The starting design is a 119-residue nanobody modelled against 2-amino-4-hydroxy-6-hydroxymethyldihydropteridine pyrophosphokinase, a folate-pathway enzyme from Bacteroidota. All structures and outcomes here are computed predictions, unverified by measurement.

Target sequence: MNDLILHIGSNIGDREENLSTCLRLLNIHCGEIINTSGIYATEAWGIKDQPEFLNQAIHLKSYQSPEDILKNIQKIECIIGKEKEFHWGPRRIDIDIIFYGKEIIETDSLVIPHPMMQKRAFVLLPLMDIIPDFIHPLLDVSIRKLTEDCMDSSYAHKIIVDPVI

Starting binder: QVQLQESGGGLVQAGGSLRLSCAASGSGIRFSPMGWYRQAPGKLRELVAAISDNGGTKYADSVKGRFTISRDNAKNTVYLQMNSLKAEDTAVYYCNAKTNRHLDPGNYWGQGTQVTVSS

Backbone model:
């Protein structure tokens, strides 16, 4: 059984409902949710006219392989984004794998730990809620240290304190 | 590294048909949207058609009813069926694919394929 760390984000539709539905589907298809961060609002990357993203970090226990987790995550993204409405912006829900235990994985389909996580305040701040002392297996520093050193000047702030589950 | 490979361009008579393909390689990332832009000499690049990974589509008014975009998500491939071609459809057609991932945004372009519609 492995510690699975995910980031989820939404900036289209009923964003809070999208996060809540995502948590329920993750608990069914990916593993047992054992902790969630608060919800953090951030401005959209590089485009000021998009709605703010809501961001959350999730800790699950899972027996599934990283490849099976990816497959189920993509299925959940399709379920939540089921309306066939075209849009230029992001999906109704984005689910990204940040960590899979302490494993370092680099294949055509999958890079774990997520290669951009240390460069995104909207990833690191939610992670501080749940795993501040976890040591990044490749960078060999804690989440707390990564957060202190993060040069991302993007706005991010906590808006919802309690998890929906 | 993401690479977009276009195919299917060429010379065709007015009223004819062509089918363009664009395959994205080098990543396990599902792209959304994927689509086609075109640029005629001396003109700005313009959207032709785009499709999201959930199947939603958008078309330029000038091609509605004549062009159909579709995608094969398993192959990261987008297709443009172009029917009832007109001289004004003559252009270089460019494939575009975006990751639209919050953590890792990306915007990728193909090298372009020439479509020439003769009278």
């Amino acid at each position: 059984m492995n510690d699975l760390i995910l980031h989820i984000g939404s900036n289209i539709g009923d964003r809070e409902e999208n996060l809540s539905t995502c948590l329920r589907l993750l608990n069914i298809h990916c593993g047992e949710i054992i902790n969630t961060s608060g919800i953090y609002a951030t401005e959209a990357w590089g485009i000021k006219d998009q709605p703010e993203f809501l961001n959350q970090a999730i800790h699950l226990k899972s027996y599934q392989s990283p490849e099976d987790i990816l497959k189920n995550i993509q299925k959940i993204e399709c379920i939540i984004g089921k309306e066939k409405e075209f849009h230029w912006g992001p999906r109704r829900i984005d689910i990204d794998i940040i960590f899979y235990g302490k494993e370092i994985i680099e294949t055509d389909s999958l890079v774990i730990p997520h290669p951009m996580m240390q460069k995104r305040a909207f990833v690191l701040l939610p992670l501080m809620d749940i795993i501040p002392d976890f040591i990044h297996p490749l960078l060999d520093v804690s989440i707390r240290k990564l957060t202190e050193d993060c040069m991302d000047s993007s706005y991010a702030h906590k808006i919802i304190v309690d998890p929906v589950i | 590294q993401v690479q977009l490979q276009e195919s299917g361009g060429g010379l065709v008579q007015a009223g004819g048909s062509l089918r363009l393909s664009c395959a994205a390689s080098g990543s396990g990332i599902r792209f959304s949207p994927m689509g086609w832009y075109r640029q005629a000499p001396g003109k700005l690049r313009e959207l032709v058609a785009a499709i999201s990974d959930n199947g939603g589509t958008k078309y330029a008014d000038s091609v509605k009813g004549r062009f159909t975009i579709s995608r094969d998500n398993a192959k990261n491939t987008v297709y443009l069926q172009m029917n009832s071609l007109k001289a004004e459809d003559t252009a270089v057609y460019y494939c575009n694919a975006k990751t639209n991932r919050h953590l890792d945004p990306g915007n990728y372009w193909g090298q372009g394929t020439q479509v020439t519609v003769s009278s």

Numbering is sequential along each chain rather than by an antibody scheme, and substitutions are always in the binder. In CDR3, R101 forms salt bridges with target E77, D94 and D96, H102 lies against target F53 and F122 and hydrogen-bonds to N55, and L103 nestles among target H7, D96, H114, F122 and V123. Binder P33, L47, A50 and K58 gather around the target loop bearing W88, while the backbone of G28 in CDR1 bonds to that of target D108.

Computationally, the mutant carrying G26->K, P33->E and K58->D binds favorably compared with the starting design. In CDR1, K26 gains a backbone hydrogen bond to target D108, and E33 keeps the proline's contact with target W88 but not F86. In CDR2, D58 releases both aromatics. Binder R30 now reaches target L70, the I95 backbone and D96, which may outweigh the losses around W88. No substitution can be credited alone, and all three carry forward as the running best.

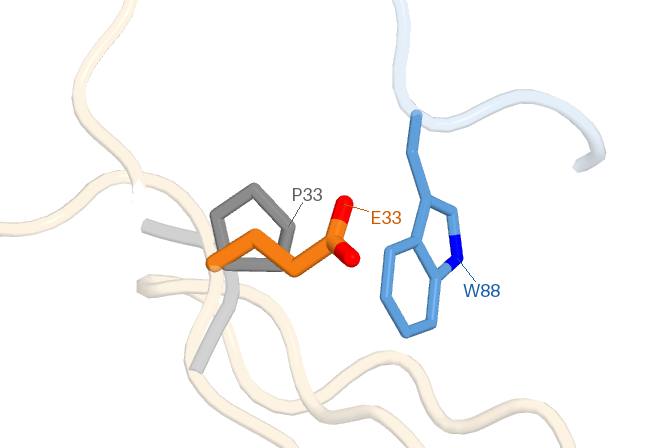
P33->E beside target W88, with the old binder laid onto the new pose, the old side chain gray, the new one orange and target residues blue. Each close-up shows one of several predicted models, with close polar atoms joined by dashes; some don't hold up in repeat predictions, and the text doesn't count them.

Predicted affinity for the G28->K, R30->Y, G56->E and R101->K mutant drops sharply, and the model cannot place it reliably. In the running best, binder R30 and R101 both pair with target E77 and D96. Tyrosine removes one charge, and lysine keeps the other without arginine's broad hydrogen-bonding head. Weaker pairing with these acids is a plausible cause.

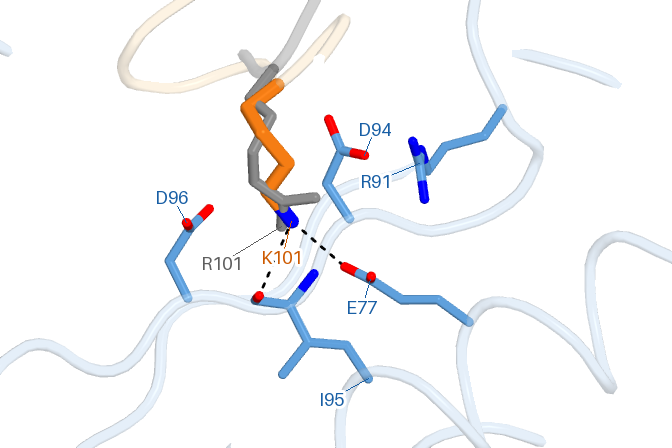
R101->K with target E77, R91, D94, I95 and D96.

With I29->L, R30->G, G56->S and N100->L, affinity will probably fall steeply. No dependable pose emerges, so only the old contacts offer clues. Glycine cannot reproduce R30's salt bridges or its contact with target L70 and Q74, and leucine lacks the amide with which N100 can bond to target R91. Binder positions 29 and 56 had little contact to lose.

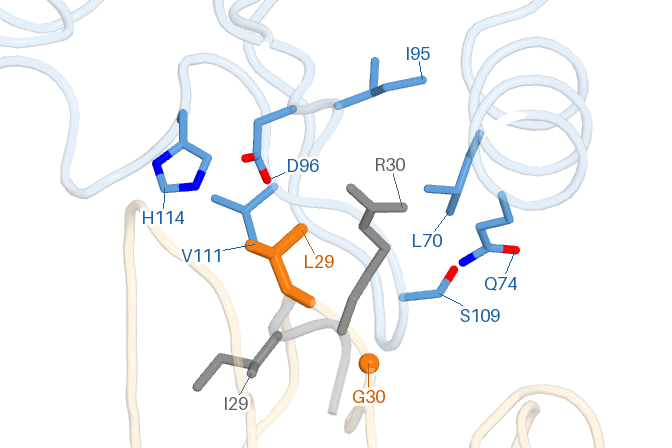
R30->G and I29->L with target L70, Q74, I95, D96 and V111.

The mutant carrying R30->L, S32->W, S52->A and T57->Y is computed to bind far less favorably than the running best, again without a trustworthy pose. Leucine offers a hydrophobic surface but no charge for target E77 and D96. Tryptophan may also crowd a spot where binder S32 only brushed target R91.

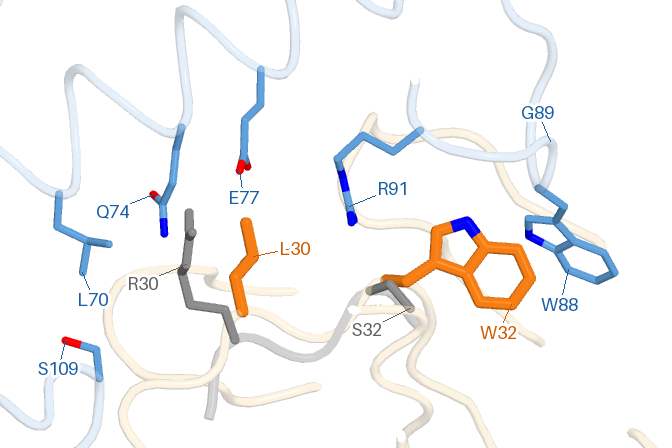
R30->L and S32->W with target L70, Q74, E77, W88 and R91.

Predicted affinity for the CDR2 mutant S52->A, N54->D and G56->A goes down. A52 keeps serine's contact with target W88, and A56 newly meets target H87. D54 moves from the edge of target K84 to graze C78, K82 and H87, finding no firm partner for its charge. Binder N76 loses target D108 and binder N100 loses its bond to R91, which may explain the decline.

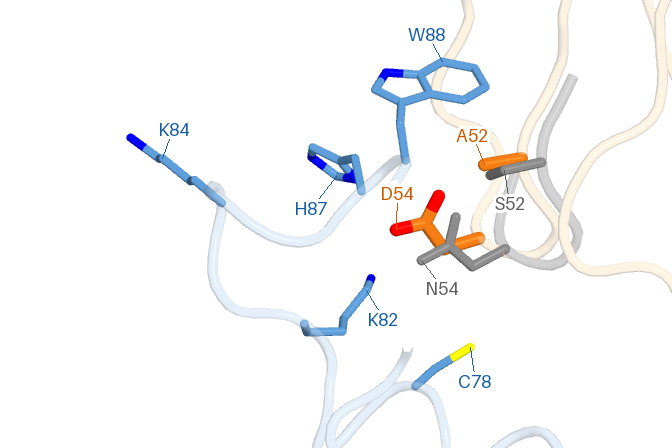
S52->A and N54->D with target C78, K82, K84, H87 and W88.

In the event of T57->V, D58->G and R101->L, affinity will probably decrease greatly, and the pose becomes uncertain. Neither binder T57 nor D58 had a lasting contact, so suspicion falls on R101. Leucine would put an uncharged hydrocarbon beside target E77 and D96, where arginine supplied a countercharge.

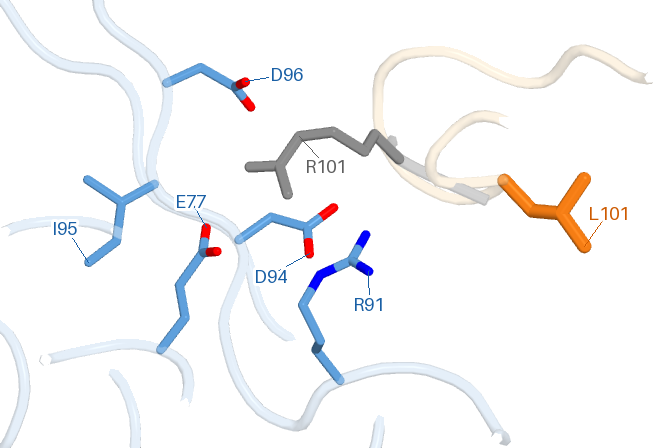
R101->L, with the mutant laid onto the earlier design's pose, among target E77, R91, D94, I95 and D96.

Computationally, the mutant carrying S27->G, S52->D, R101->Y and D104->S binds much less favorably than the running best, with no reliable placement. Binder S52 had rested against target W88 and D104 against H114, so several contacts are at risk. Still, lysine, leucine and tyrosine at 101 have all accompanied an uncertain pose, suggesting that this acidic site favors arginine specifically.

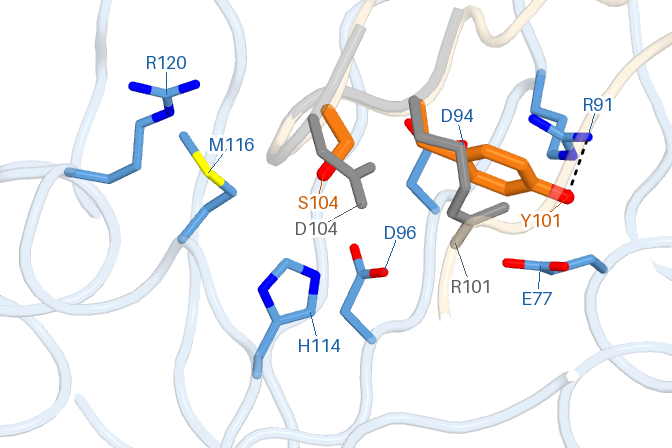
R101->Y and D104->S with target E77, D94, D96, H114 and M116.

Predicted affinity for the S27->G, E33->M and I51->S mutant goes down. G27 skims target T107, D108 and V111 as serine did, M33 retains target W88, and S51 only grazes target F86. Binder G28 gains a backbone bond to target T107, but K26 and N76 let go of target D108, and N100 trades target R91 for the W88 backbone. A looser hold on D108 may contribute, though the exchanges give no clear explanation.

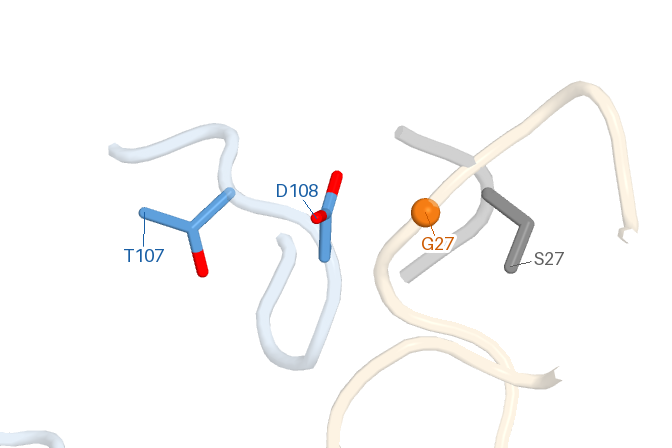
S27->G beside target T107 and D108.

With only N54->D and G56->A, affinity will probably decrease. A56 again meets target H87, D54 remains loosely placed near C78 and H87, and the contacts of binder N76 with D108 and N100 with R91 again disappear. The earlier decline with this pair therefore did not require S52->A.

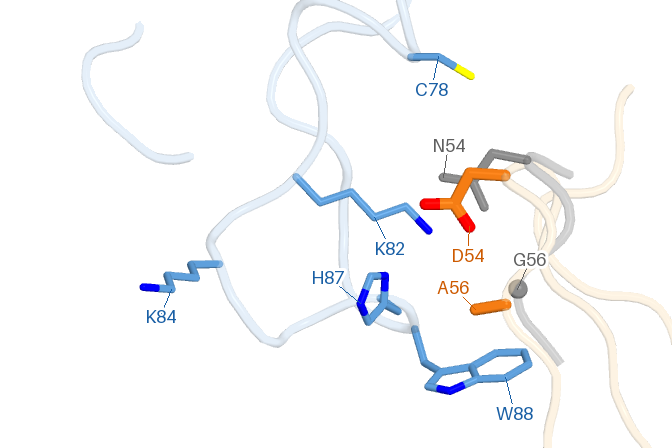
N54->D and G56->A with target C78, K82, K84, H87 and W88.

The mutant carrying G56->A and T99->S is computed to bind far more favorably than the running best. A56 lightly brushes target H87, position 99 in CDR3 has no stable contact before or after, and binder D104 gains a hydrogen bond to target H114. These changes hardly explain so large a gain, although the smaller serine might let CDR3 settle differently. Both substitutions carry forward.

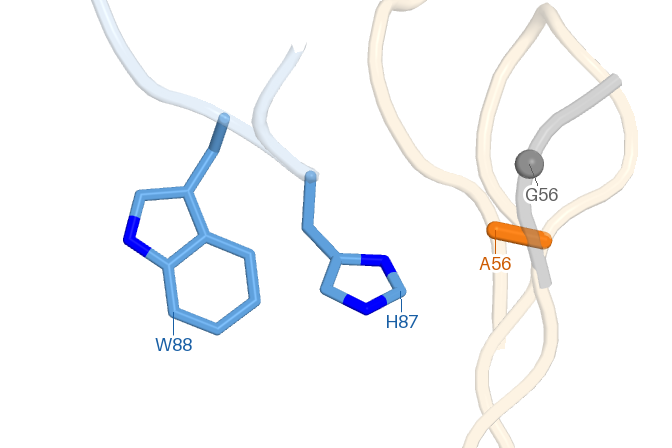
G56->A beside target H87 and W88.

Predicted affinity for the S52->A, D53->Y, N54->D and N107->D mutant goes up. A52 fits against target H87 and W88. Where the aspartate had no regular partner, Y53 lies along Q74 on a target helix and hydrogen-bonds to it. D54 now bonds to target H87, while binder position 107 stays out of contact. N54->D previously accompanied declines, so its value may depend on context, perhaps on removing the neighboring negative charge at 53. This mutant becomes the running best.

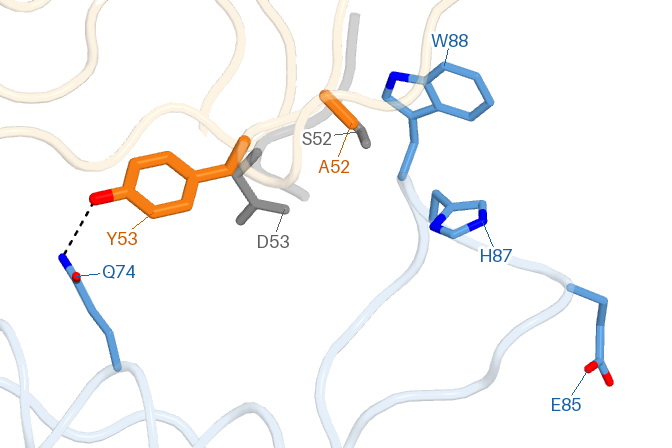
D53->Y and S52->A with target Q74, E85, H87 and W88.

In the event of A56->I and D104->S, affinity will probably decrease sharply. I56 contacts target K84 instead of H87, and binder D54 loses H87 too, suggesting that the branched side chain unsettles CDR2. S104 gives up aspartate's hydrogen bond to target H114. Binder R101 gains a salt bridge to target D94, but R30 loses its bridge to D96.

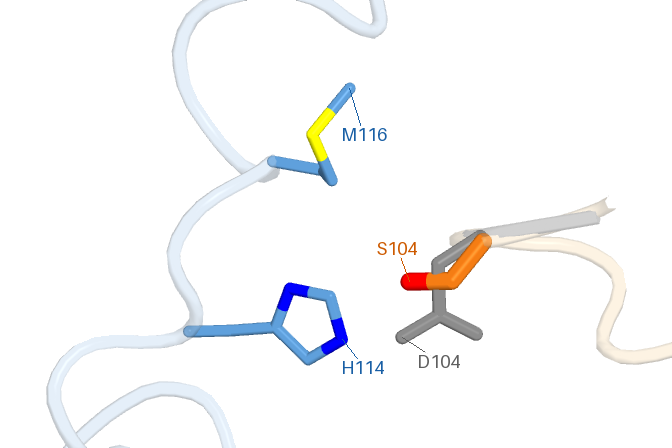
D104->S beside target H114 and M116.

Computationally, the mutant carrying R30->N, Y53->S, A56->G and N100->E binds unfavorably compared with the running best. N30 merely grazes target Q74, forfeiting arginine's salt bridges, and the short S53 no longer reaches Q74. G56 loosens the contact with target H87. E100 loses asparagine's bonds to target G89 and R91, despite a charge that might seem suited to R91. Any of these losses could contribute.

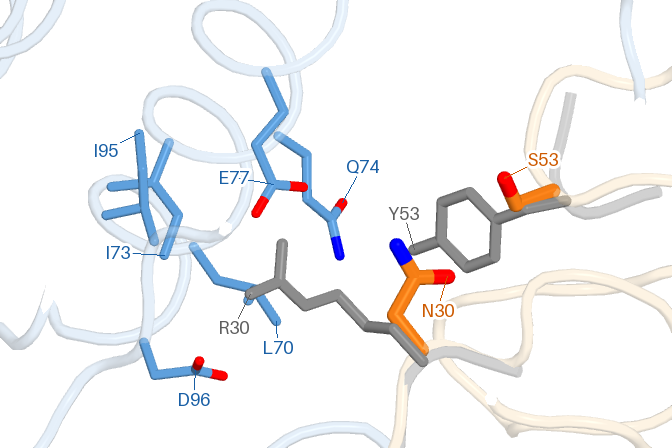
R30->N and Y53->S with target L70, I73, Q74, E77, I95 and D96.

Predicted affinity for the S27->M, I51->V and H102->F mutant falls steeply. F102 keeps target F53 and the backbone bond to D94, but loses F122 and cannot make histidine's hydrogen bond to target N55. M27 forms a backbone bond to target D108 while binder K26 and G28 lose theirs, and R30 parts from target E77. V51 remains peripheral. Either CDR1 or CDR3 could account for the loss.

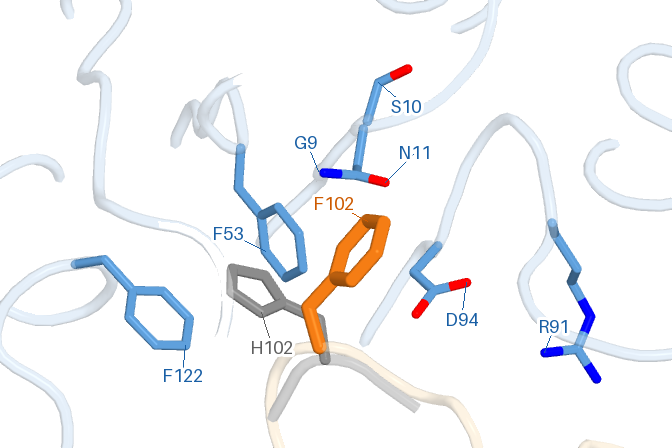
H102->F with target F53, R91, D94 and F122.

With G28->P and A56->V, affinity will probably decrease greatly. Proline has no backbone NH to donate, and P28 rests against target S109 instead of bonding to D108. Binder K26 loses target E106 and D108, and R30 loses E77, although F31 gains Q74 and R91. V56 preserves alanine's contact with target H87, so the rearranged CDR1 seems the likelier cause.

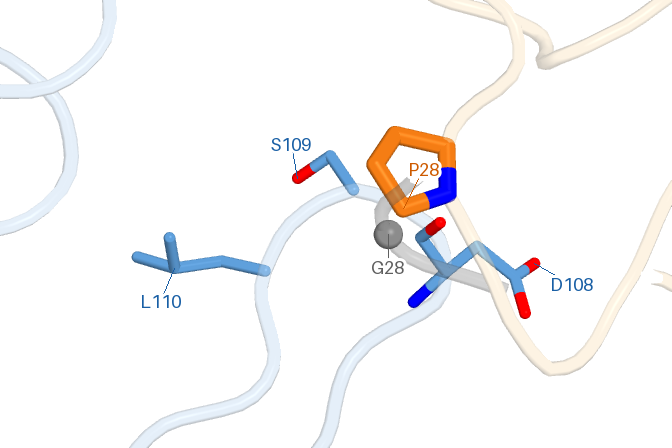
G28->P beside target D108, S109 and L110, with the old binder laid onto the new pose.

The mutant carrying K26->T, S27->G, G28->Y and R30->S is computed to bind unfavorably compared with the running best. G27 and Y28 make backbone bonds to target D108, and the tyrosine adds contact with target L110, V111 and P115. However, T26 gives up lysine's hold on target E106 and D108, S30 cannot reach target E77 or D96, and binder Y53 leaves Q74. The added surface apparently does not repay these losses.

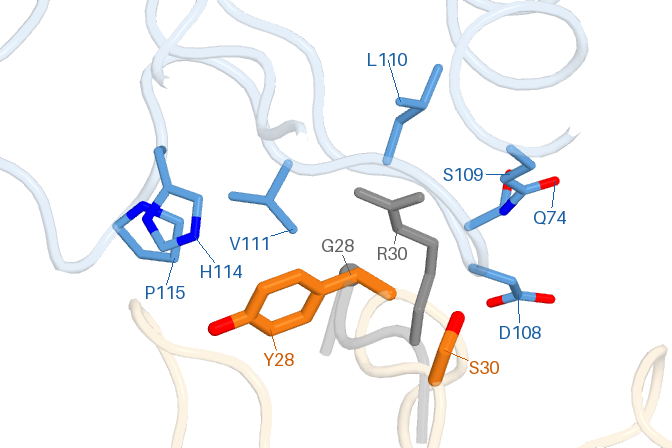
G28->Y and R30->S with target Q74, D108, L110, V111 and P115.

The best design overall carries G26->K, P33->E, S52->A, D53->Y, N54->D, G56->A, K58->D, T99->S and N107->D. It has a confidently modelled interface and is predicted to bind far better than the start.

Final binder: QVQLQESGGGLVQAGGSLRLSCAASKSGIRFSEMGWYRQAPGKLRELVAAIAYDGATDYADSVKGRFTISRDNAKNTVYLQMNSLKAEDTAVYYCNAKSNRHLDPGDYWGQGTQVTVSS

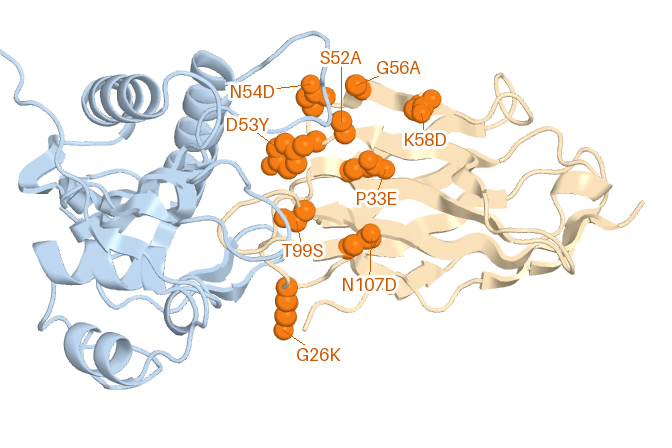
The final complex, with the target pale blue, the binder pale orange and side chains that differ from the start as orange spheres.

Against this target, the predictions favor arginines at binder positions 30 and 101, facing target E77 and D96. Every mutant replacing either fares worse, though always with other substitutions present. The rest of CDR3 is best served by N100 bonding to target G89 and R91, a hydrogen-bonding ring at 102 by target N55 and F53, and D104 at target H114. The hydrophobic L103 sits by target F122 and V123, but was never varied.

The predictions also favor K26 and G28 holding target D108 through their backbones, Y53 against target Q74, and small alanines at 52 and 56 beside the target's H87 and W88 loop, with D54 where it can bond to H87. They argue against proline at 28, branched side chains at 56, serine at 104, and new hydrophobic contacts gained at the expense of the salt bridges.